# Design review: a nanobody against a Tepidimonas DNA-binding protein

The target was a winged helix-turn-helix DNA-binding protein from Tepidimonas.

Target sequence, possibly one domain of the protein: MRPARSTDPWTSHEAADRTAEFAPTQRNRILGMLRLYGPLTPEEISNLLGFEPYAIRKRLPELQKAGLAMPTGEVKPTRSGRHQRVWRAI

Starting nanobody, numbered sequentially along the chain: QVQLVESGGGLVQAGGSLRLSCAASGITLKYAVTAWYRQDPGKQRALVARIAIGGYIHYDDSVKGRFTISRDNAKNTVHLQMNSLKPEDTAVYYCNALDVDEPQQYWGQGTQVTVSS

Folding the sequences together gives this model.
């Protein structure tokens, strides 16, 4: 059953909050950050959006498969000293 | 239309404290990334502290342990408690909100903080 025609998804904040953990919402927000801020590591995206690191690591390859994001070829150290690939929007 | 209005700046002696406040209208800060930035004359704005949507808080290393960012969802305000102030904290402080779904950043007009030695 579809909602009434006057209902927009973005005007239903309570429903949007519960769906923000779904992969399509996470992908859109991650892509938005790459477009707004330019190239970012998964740690930098996690710090911006508050998503769990494993979710970021799953969404970025999905965006790449969709032709919307790609690794730049650069790496940056994280706070722990590990290295992460830098990603950009296509 | 989105408005962010900072208050609480002023002149304070080194070692003192100030509390900055930012009142938002046209955007619900609970659903935004909120932050404080500061700008020294002739330099770019630099991040001081940020609250992500999920509540994760990040501080610049130069203020960690001295500054505390917080958000009051009921009043739709974000605050920066600044303790143990140093002359190098002197800057214009800006409230920033990021709507992650547009996406779009919004900025206040800034409030001056001056720390005398």

Every structure and binding effect described here was predicted by computation, not measured.

## Round 1: Ala52Ser

Ala52, in the binder's CDR2, lightly brushed target residues Asn47, Leu48, Leu49 and Gly50. With serine there, predicted affinity fell sharply, and the starting design remained the parent. The variant could not be placed reliably on the target. The added hydroxyl may have lacked room or a hydrogen-bond partner beside the leucines.

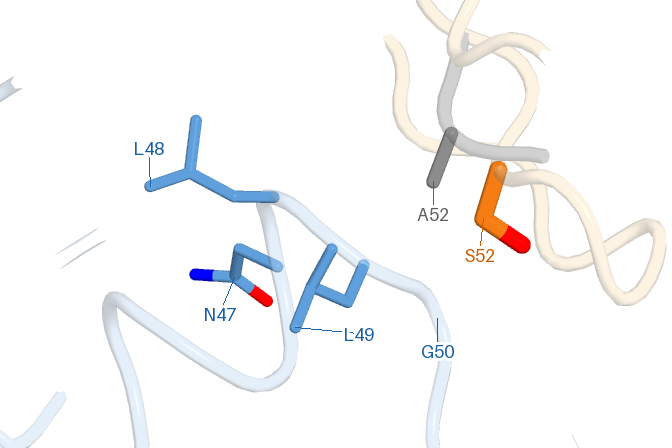
Ala52Ser, with the old side chain in gray, the new one in orange, and target Asn47, Leu48, Leu49 and Gly50 in blue. Only one of the repeated predictions is pictured each time, with dashes for its possible hydrogen bonds; a bond that most other predictions lack is treated as absent in the text.

## Round 2: Leu29Val

Leu29 in CDR1 had no consistent contact with the target. Shortening it to valine left predicted affinity about level, and the parent was kept. Valine found no partner either, as might be expected of a conservative substitution outside the contact surface.

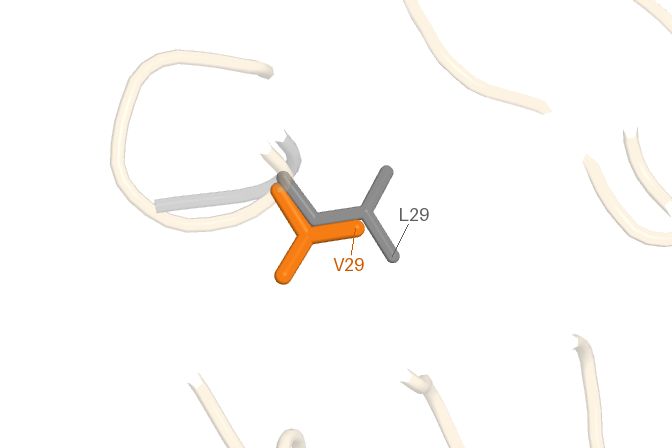
Leu29Val, with the parent laid onto the new pose and no target residue near enough to draw.

## Round 3: Ala52Thr

Threonine replaced the binder's Ala52, which grazed the target from Asn47 to Gly50. A large fall in predicted affinity ruled it out. No dependable binding pose emerged. Threonine and serine are both larger and more polar than alanine, so either property could have been responsible.

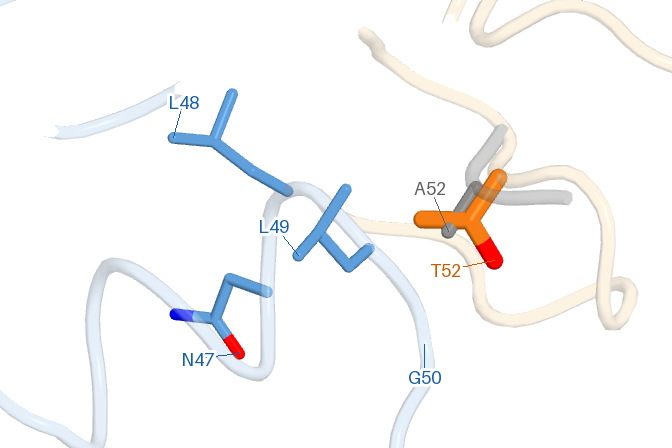
Ala52Thr laid onto the parent's pose, beside target Asn47, Leu48, Leu49 and Gly50.

## Round 4: Leu98Phe

Leu98 in CDR3 rested against target Met33 and Tyr37. Predicted affinity fell steeply with phenylalanine, which was discarded. The modelled complex became uncertain. The substitution preserved hydrophobicity, but a rigid ring was probably too bulky for the space against this target helix.

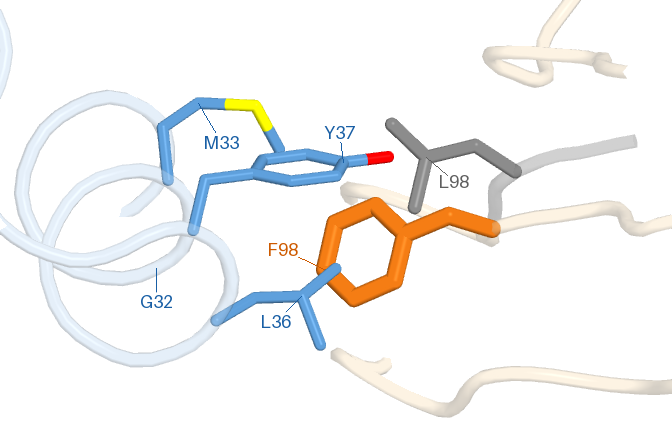
Leu98Phe beside target Gly32, Met33, Loop-adjacent helix residues Leu36 and Tyr37.

## Round 5: Asp101Ser

Asp101 in CDR3 formed a salt bridge with target Arg29. Serine lowered predicted affinity, so aspartate stayed. The variant had no well-defined placement, but a short, neutral side chain cannot pair with arginine's positive charge, and that loss was the likely cost.

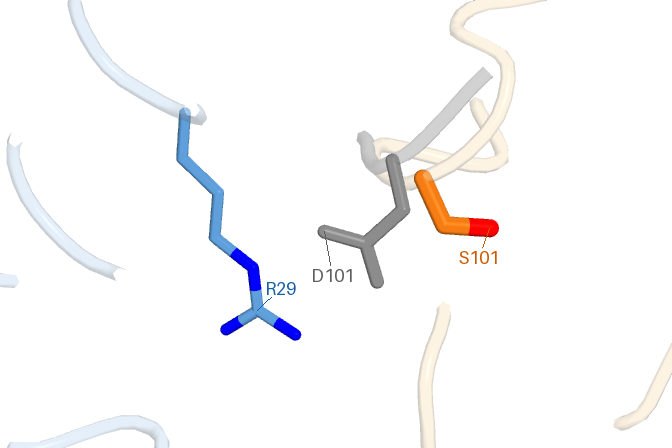
Asp101Ser laid onto the parent's pose, with target Arg29.

## Round 6: Val33Ile

Val33 in CDR1 only just reached target Leu48. Predicted affinity rose with isoleucine, and this variant became the parent. Ile33 sat firmly against that leucine, and the binding pose shifted. The extra carbon plausibly closed a hydrophobic gap, although the repositioning may also have contributed.

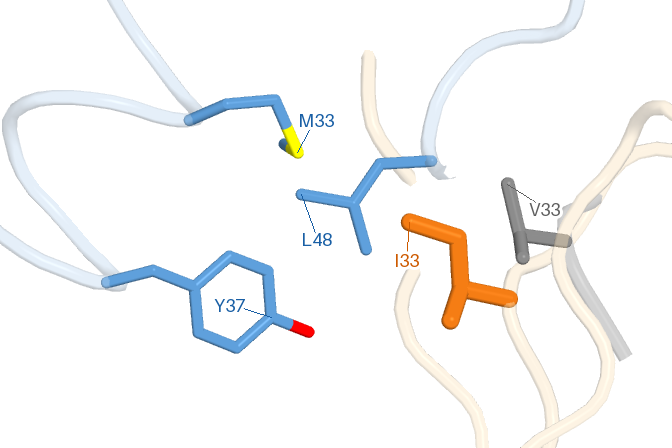
Val33Ile with target Met33, Tyr37 and Leu48.

## Round 7: Ile53Val

The backbone of Ile53 in CDR2 was hydrogen-bonded to the backbone of target Leu48. Valine brought a fall in predicted affinity and was not adopted. The pose could no longer be assigned with confidence. Valine has the same backbone groups, which suggested that side-chain reach also mattered here.

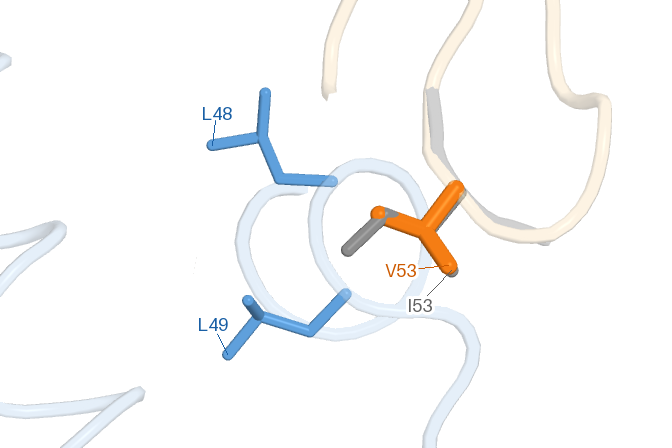
Ile53Val laid onto the parent's pose, next to target Leu48 and Leu49.

## Round 8: Tyr31Asp + Ile33Val + Gly54Met

In the parent's CDR1, Tyr31 had no stable partner and Ile33 leaned on target Leu48, while Gly54 in CDR2 skimmed target Gly50. Together the substitutions lowered predicted affinity, and none was kept. No trustworthy pose was obtained. Undoing the gain of round 6 probably contributed, but the effects of the other two could not be separated.

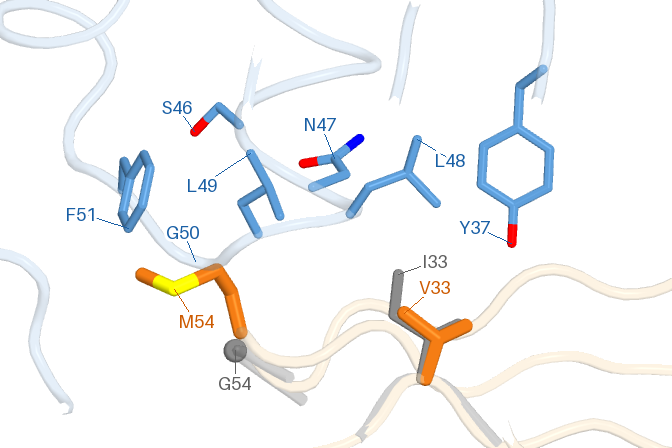
Gly54Met and Ile33Val laid onto the parent's pose, with target Tyr37 and the stretch from Ser46 to Phe51.

## Round 9: Tyr31Gln + Ala52Met + Pro103Tyr

This round altered all three CDRs. The binder's Tyr31 lacked a lasting contact, its Ala52 now lay against target Leu48, and its Pro103 met target Leu36. Predicted affinity fell a long way, leaving the parent unchanged. The variant's position on the target was unresolved. Added bulk at binder position 52 or 103 may have crowded the interface, though no single substitution could be blamed.

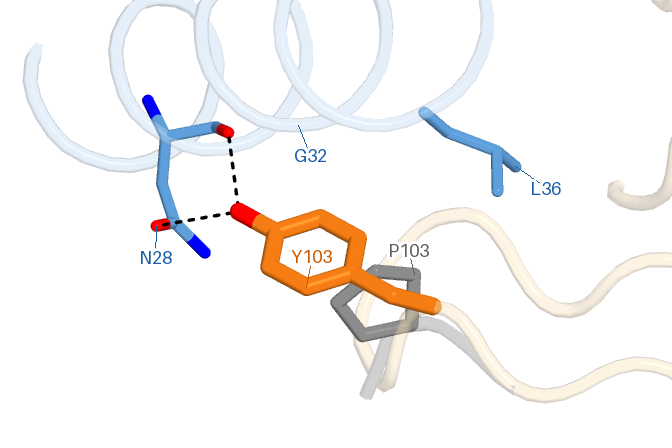
Pro103Tyr near target Asn28, Gly32 and Leu36.

## Round 10: Ile53Leu

The binder's Ile53, with its backbone hydrogen bond to target Leu48, was exchanged for its isomer leucine. Predicted affinity rose, and Leu53 joined Ile33 in the parent. The hydrogen bond survived, and the side chain now nestled against target Leu49. Moving the branch point one carbon outward apparently put hydrophobic surface where the target could meet it.

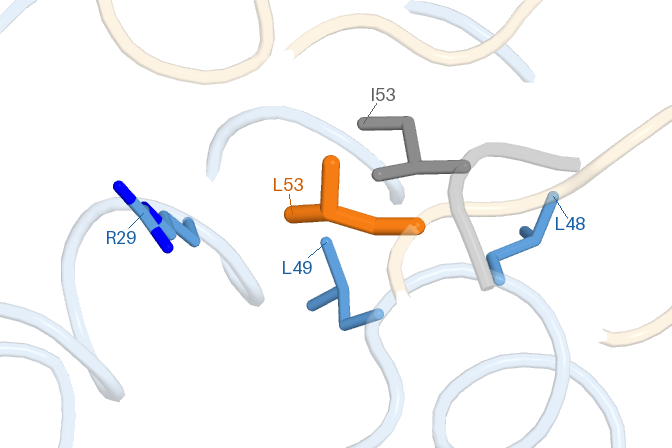
Ile53Leu with target Arg29, Leu48 and Leu49.

## Round 11: Leu98Val

In this parent, Leu98 of CDR3 contacted target Met33, Leu36 and Tyr37. Valine raised predicted affinity and was carried forward. It touched the same residues only lightly, so added contact did not explain the gain. Taken with the phenylalanine result, this suggested a tight space where a smaller side chain let the surrounding interface settle.

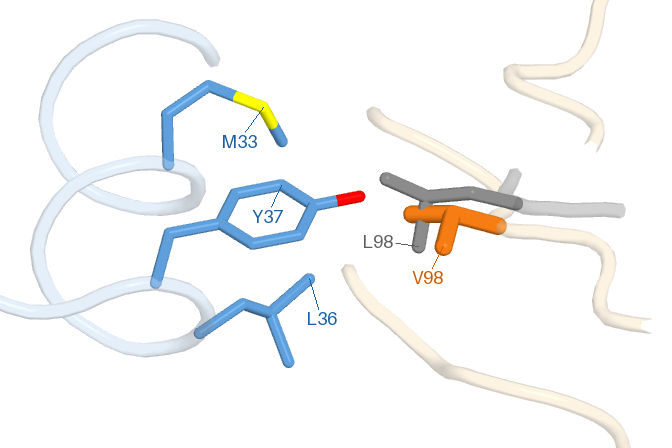
Leu98Val facing target Met33, Leu36 and Tyr37.

## Round 12: Asp99Asn

Asp99 in CDR3 made no persistent contact with the target. Predicted affinity was essentially unchanged with asparagine, and the parent stood. The amide gained no partner, so the charge here seemed to matter little, unlike that of the binder's nearby Asp101.

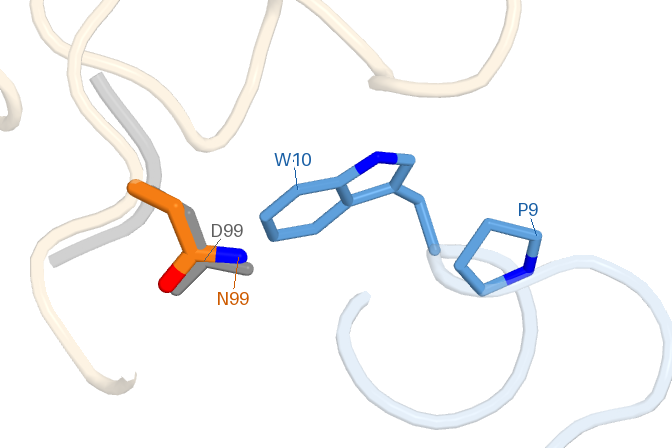
Asp99Asn with target Pro9 and Trp10.

## Round 13: Val98Pro

The binder's Val98 was in glancing contact with target Met33, Leu36 and Tyr37. Proline caused a steep fall in predicted affinity and was dropped. It pressed against target Leu36, but the binder's Asp101 lost a backbone hydrogen bond to target Asn28. Proline restricts backbone geometry and lacks an amide hydrogen, so despite its small size it may have distorted CDR3.

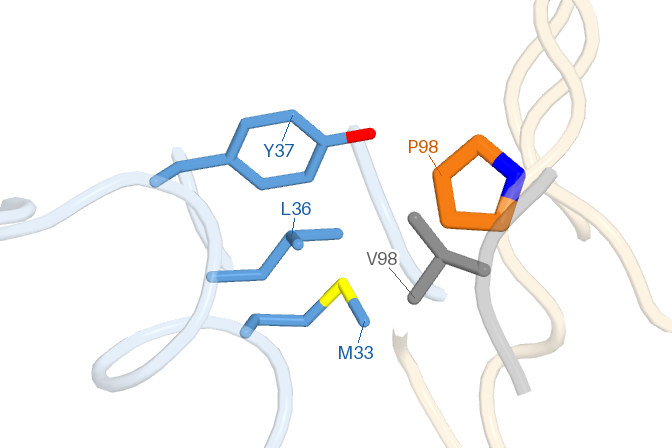
Val98Pro beside target Met33, Leu36 and Tyr37.

## Round 14: Ile27Gln

Ile27 in CDR1 did not steadily engage the target. When it became glutamine, predicted affinity fell, so isoleucine was retained. Glutamine also had no regular partner, while the binder's Val98 gained contact with target Leu36. These contacts did not explain the loss; isoleucine may have helped support the loop's shape.

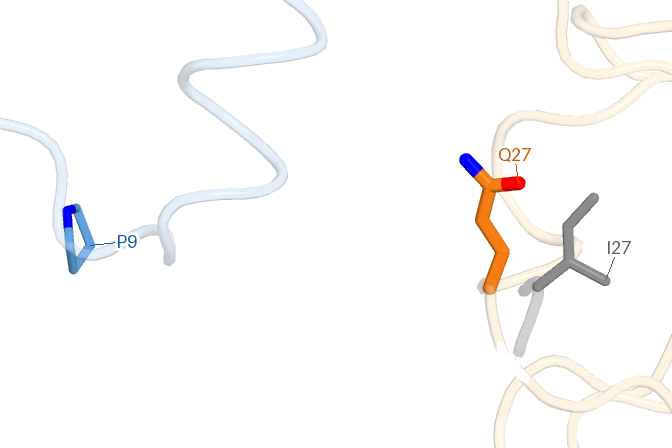
Ile27Gln with target Pro9.

## Round 15: Gly54Arg

By this point Gly54 in CDR2 had no consistent target contact. Arginine made little difference to predicted affinity and was not taken up. It lay against target Gly50 but formed no salt bridge. The position appeared to have room for a long side chain without rewarding this one.

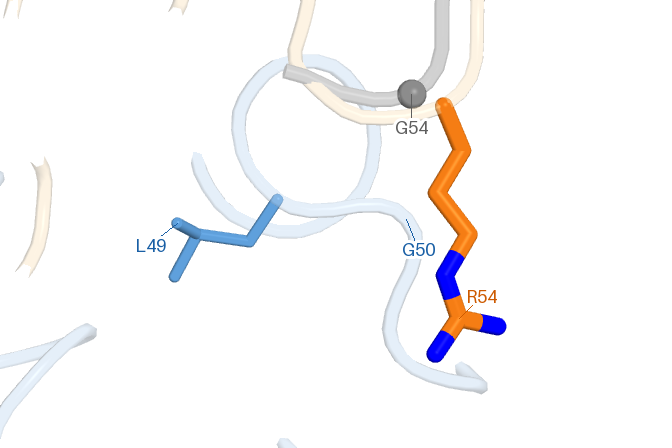
Gly54Arg near target Leu49 and Gly50.

## Round 16: Asp101Leu

The binder's Asp101 lay along target Arg29, formed a salt bridge with it, and made a backbone hydrogen bond to target Asn28. Predicted affinity fell heavily with leucine, and the parent was kept. The pose shifted, Leu101 met target Ala16 instead, and the binder's Gln105 parted from target Leu36. As with serine, removing the charge seemed to release an anchor for CDR3.

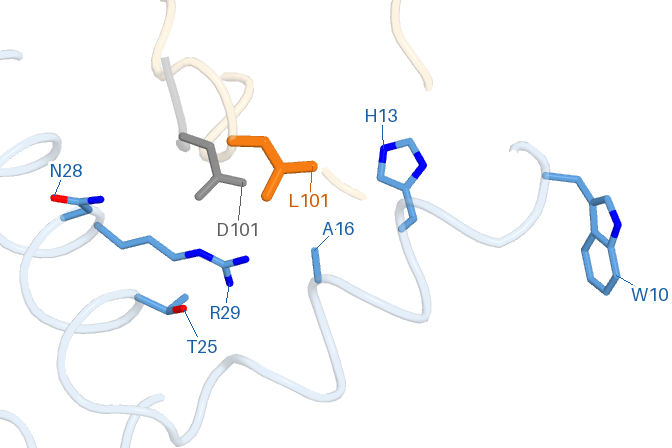
Asp101Leu with target Trp10, His13, Ala16, Thr25, Asn28 and Arg29.

## Round 17: Leu53Trp

Leu53 in CDR2 held the backbone hydrogen bond to target Leu48 and rested on target Leu49. Tryptophan was set aside after a large fall in predicted affinity. It kept both interactions and also reached target Arg18, Arg29 and Phe51. Elsewhere, the binder's Val98 gained contact with target Leu36, while its Val100 lost target Met33. The big ring may have made its extra contacts at the expense of the central hydrophobic fit.

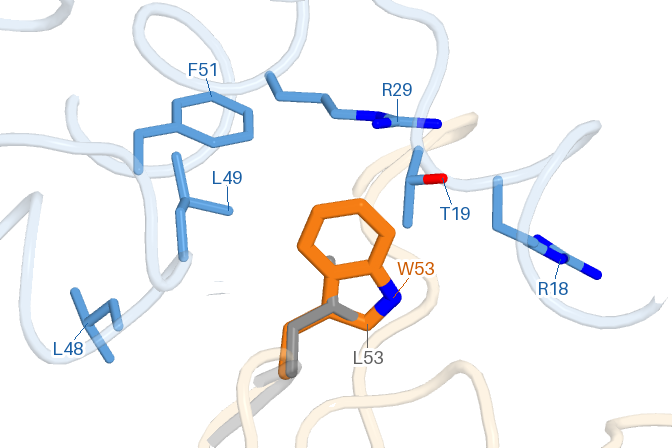
Leu53Trp, with the parent laid onto the new pose, among target Arg18, Thr19, Arg29, Leu48, Leu49 and Phe51.

## Round 18: Ala52Gly + Tyr56Phe + Pro103Ala

In CDR2, Ala52 sat against target Leu48 and Tyr56 against target Asn47, while Pro103 in CDR3 covered target Gly32 and Leu36. Predicted affinity rose, and all three substitutions were kept. Gly52 brushed target Asn47 and Leu48, Phe56 maintained the contact with Asn47, and Ala103 retained only target Gly32. Each side chain became smaller, perhaps easing the fit, but none of the substitutions was tested alone.

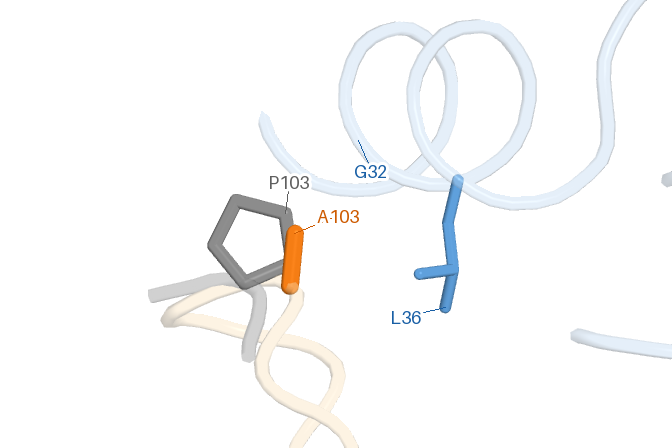
Pro103Ala beside target Gly32 and Leu36.

## Val33Ile + Ala52Gly + Ile53Leu + Tyr56Phe + Leu98Val + Pro103Ala

The best design carried these six substitutions. Its predicted affinity was far above that of the starting nanobody, and its interface was modelled with confidence.

Final sequence: QVQLVESGGGLVQAGGSLRLSCAASGITLKYAITAWYRQDPGKQRALVARIGLGGFIHYDDSVKGRFTISRDNAKNTVHLQMNSLKPEDTAVYYCNAVDVDEAQQYWGQGTQVTVSS

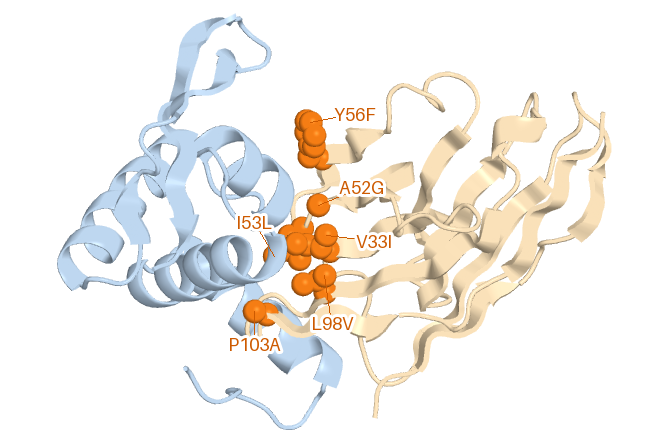
The whole final complex, with the target in pale blue, the binder in pale orange, and side chains that differ from the start as orange spheres.

## What this target wants from a binder

The predictions favored closely fitted aliphatic side chains against the helical surface formed by target Met33, Leu36, Leu48 and Leu49. In the final model, binder Ile33 met target Met33 and Leu48, and binder Val98 met target Leu36. Binder Leu53 combined a backbone hydrogen bond to target Leu48 with packing against Leu49. Binder Val100, which was never varied, lay against target Arg29, Met33 and Leu49.

They also favored aspartate at binder position 101, with its salt bridge to target Arg29 and backbone hydrogen bond to target Asn28. Around these contacts, binder Tyr31 met target His13 and Asp17, binder Arg50 met target Tyr37 and Leu48, and binder Gln105 met target Leu36, although their individual contributions were not isolated. Small residues at binder positions 52 and 103, with phenylalanine at 56 against target Asn47, were favored as a set.

On the binder, the predictions argued against serine or threonine at 52, valine or tryptophan at 53, phenylalanine or proline at 98, glutamine at 27, and loss of the negative charge at 101. The substitutions tried singly at 29, 54 and 99 made little difference. Overall, predicted affinity rose through small adjustments of size and branching, and extra contacts alone were a poor guide to improvement.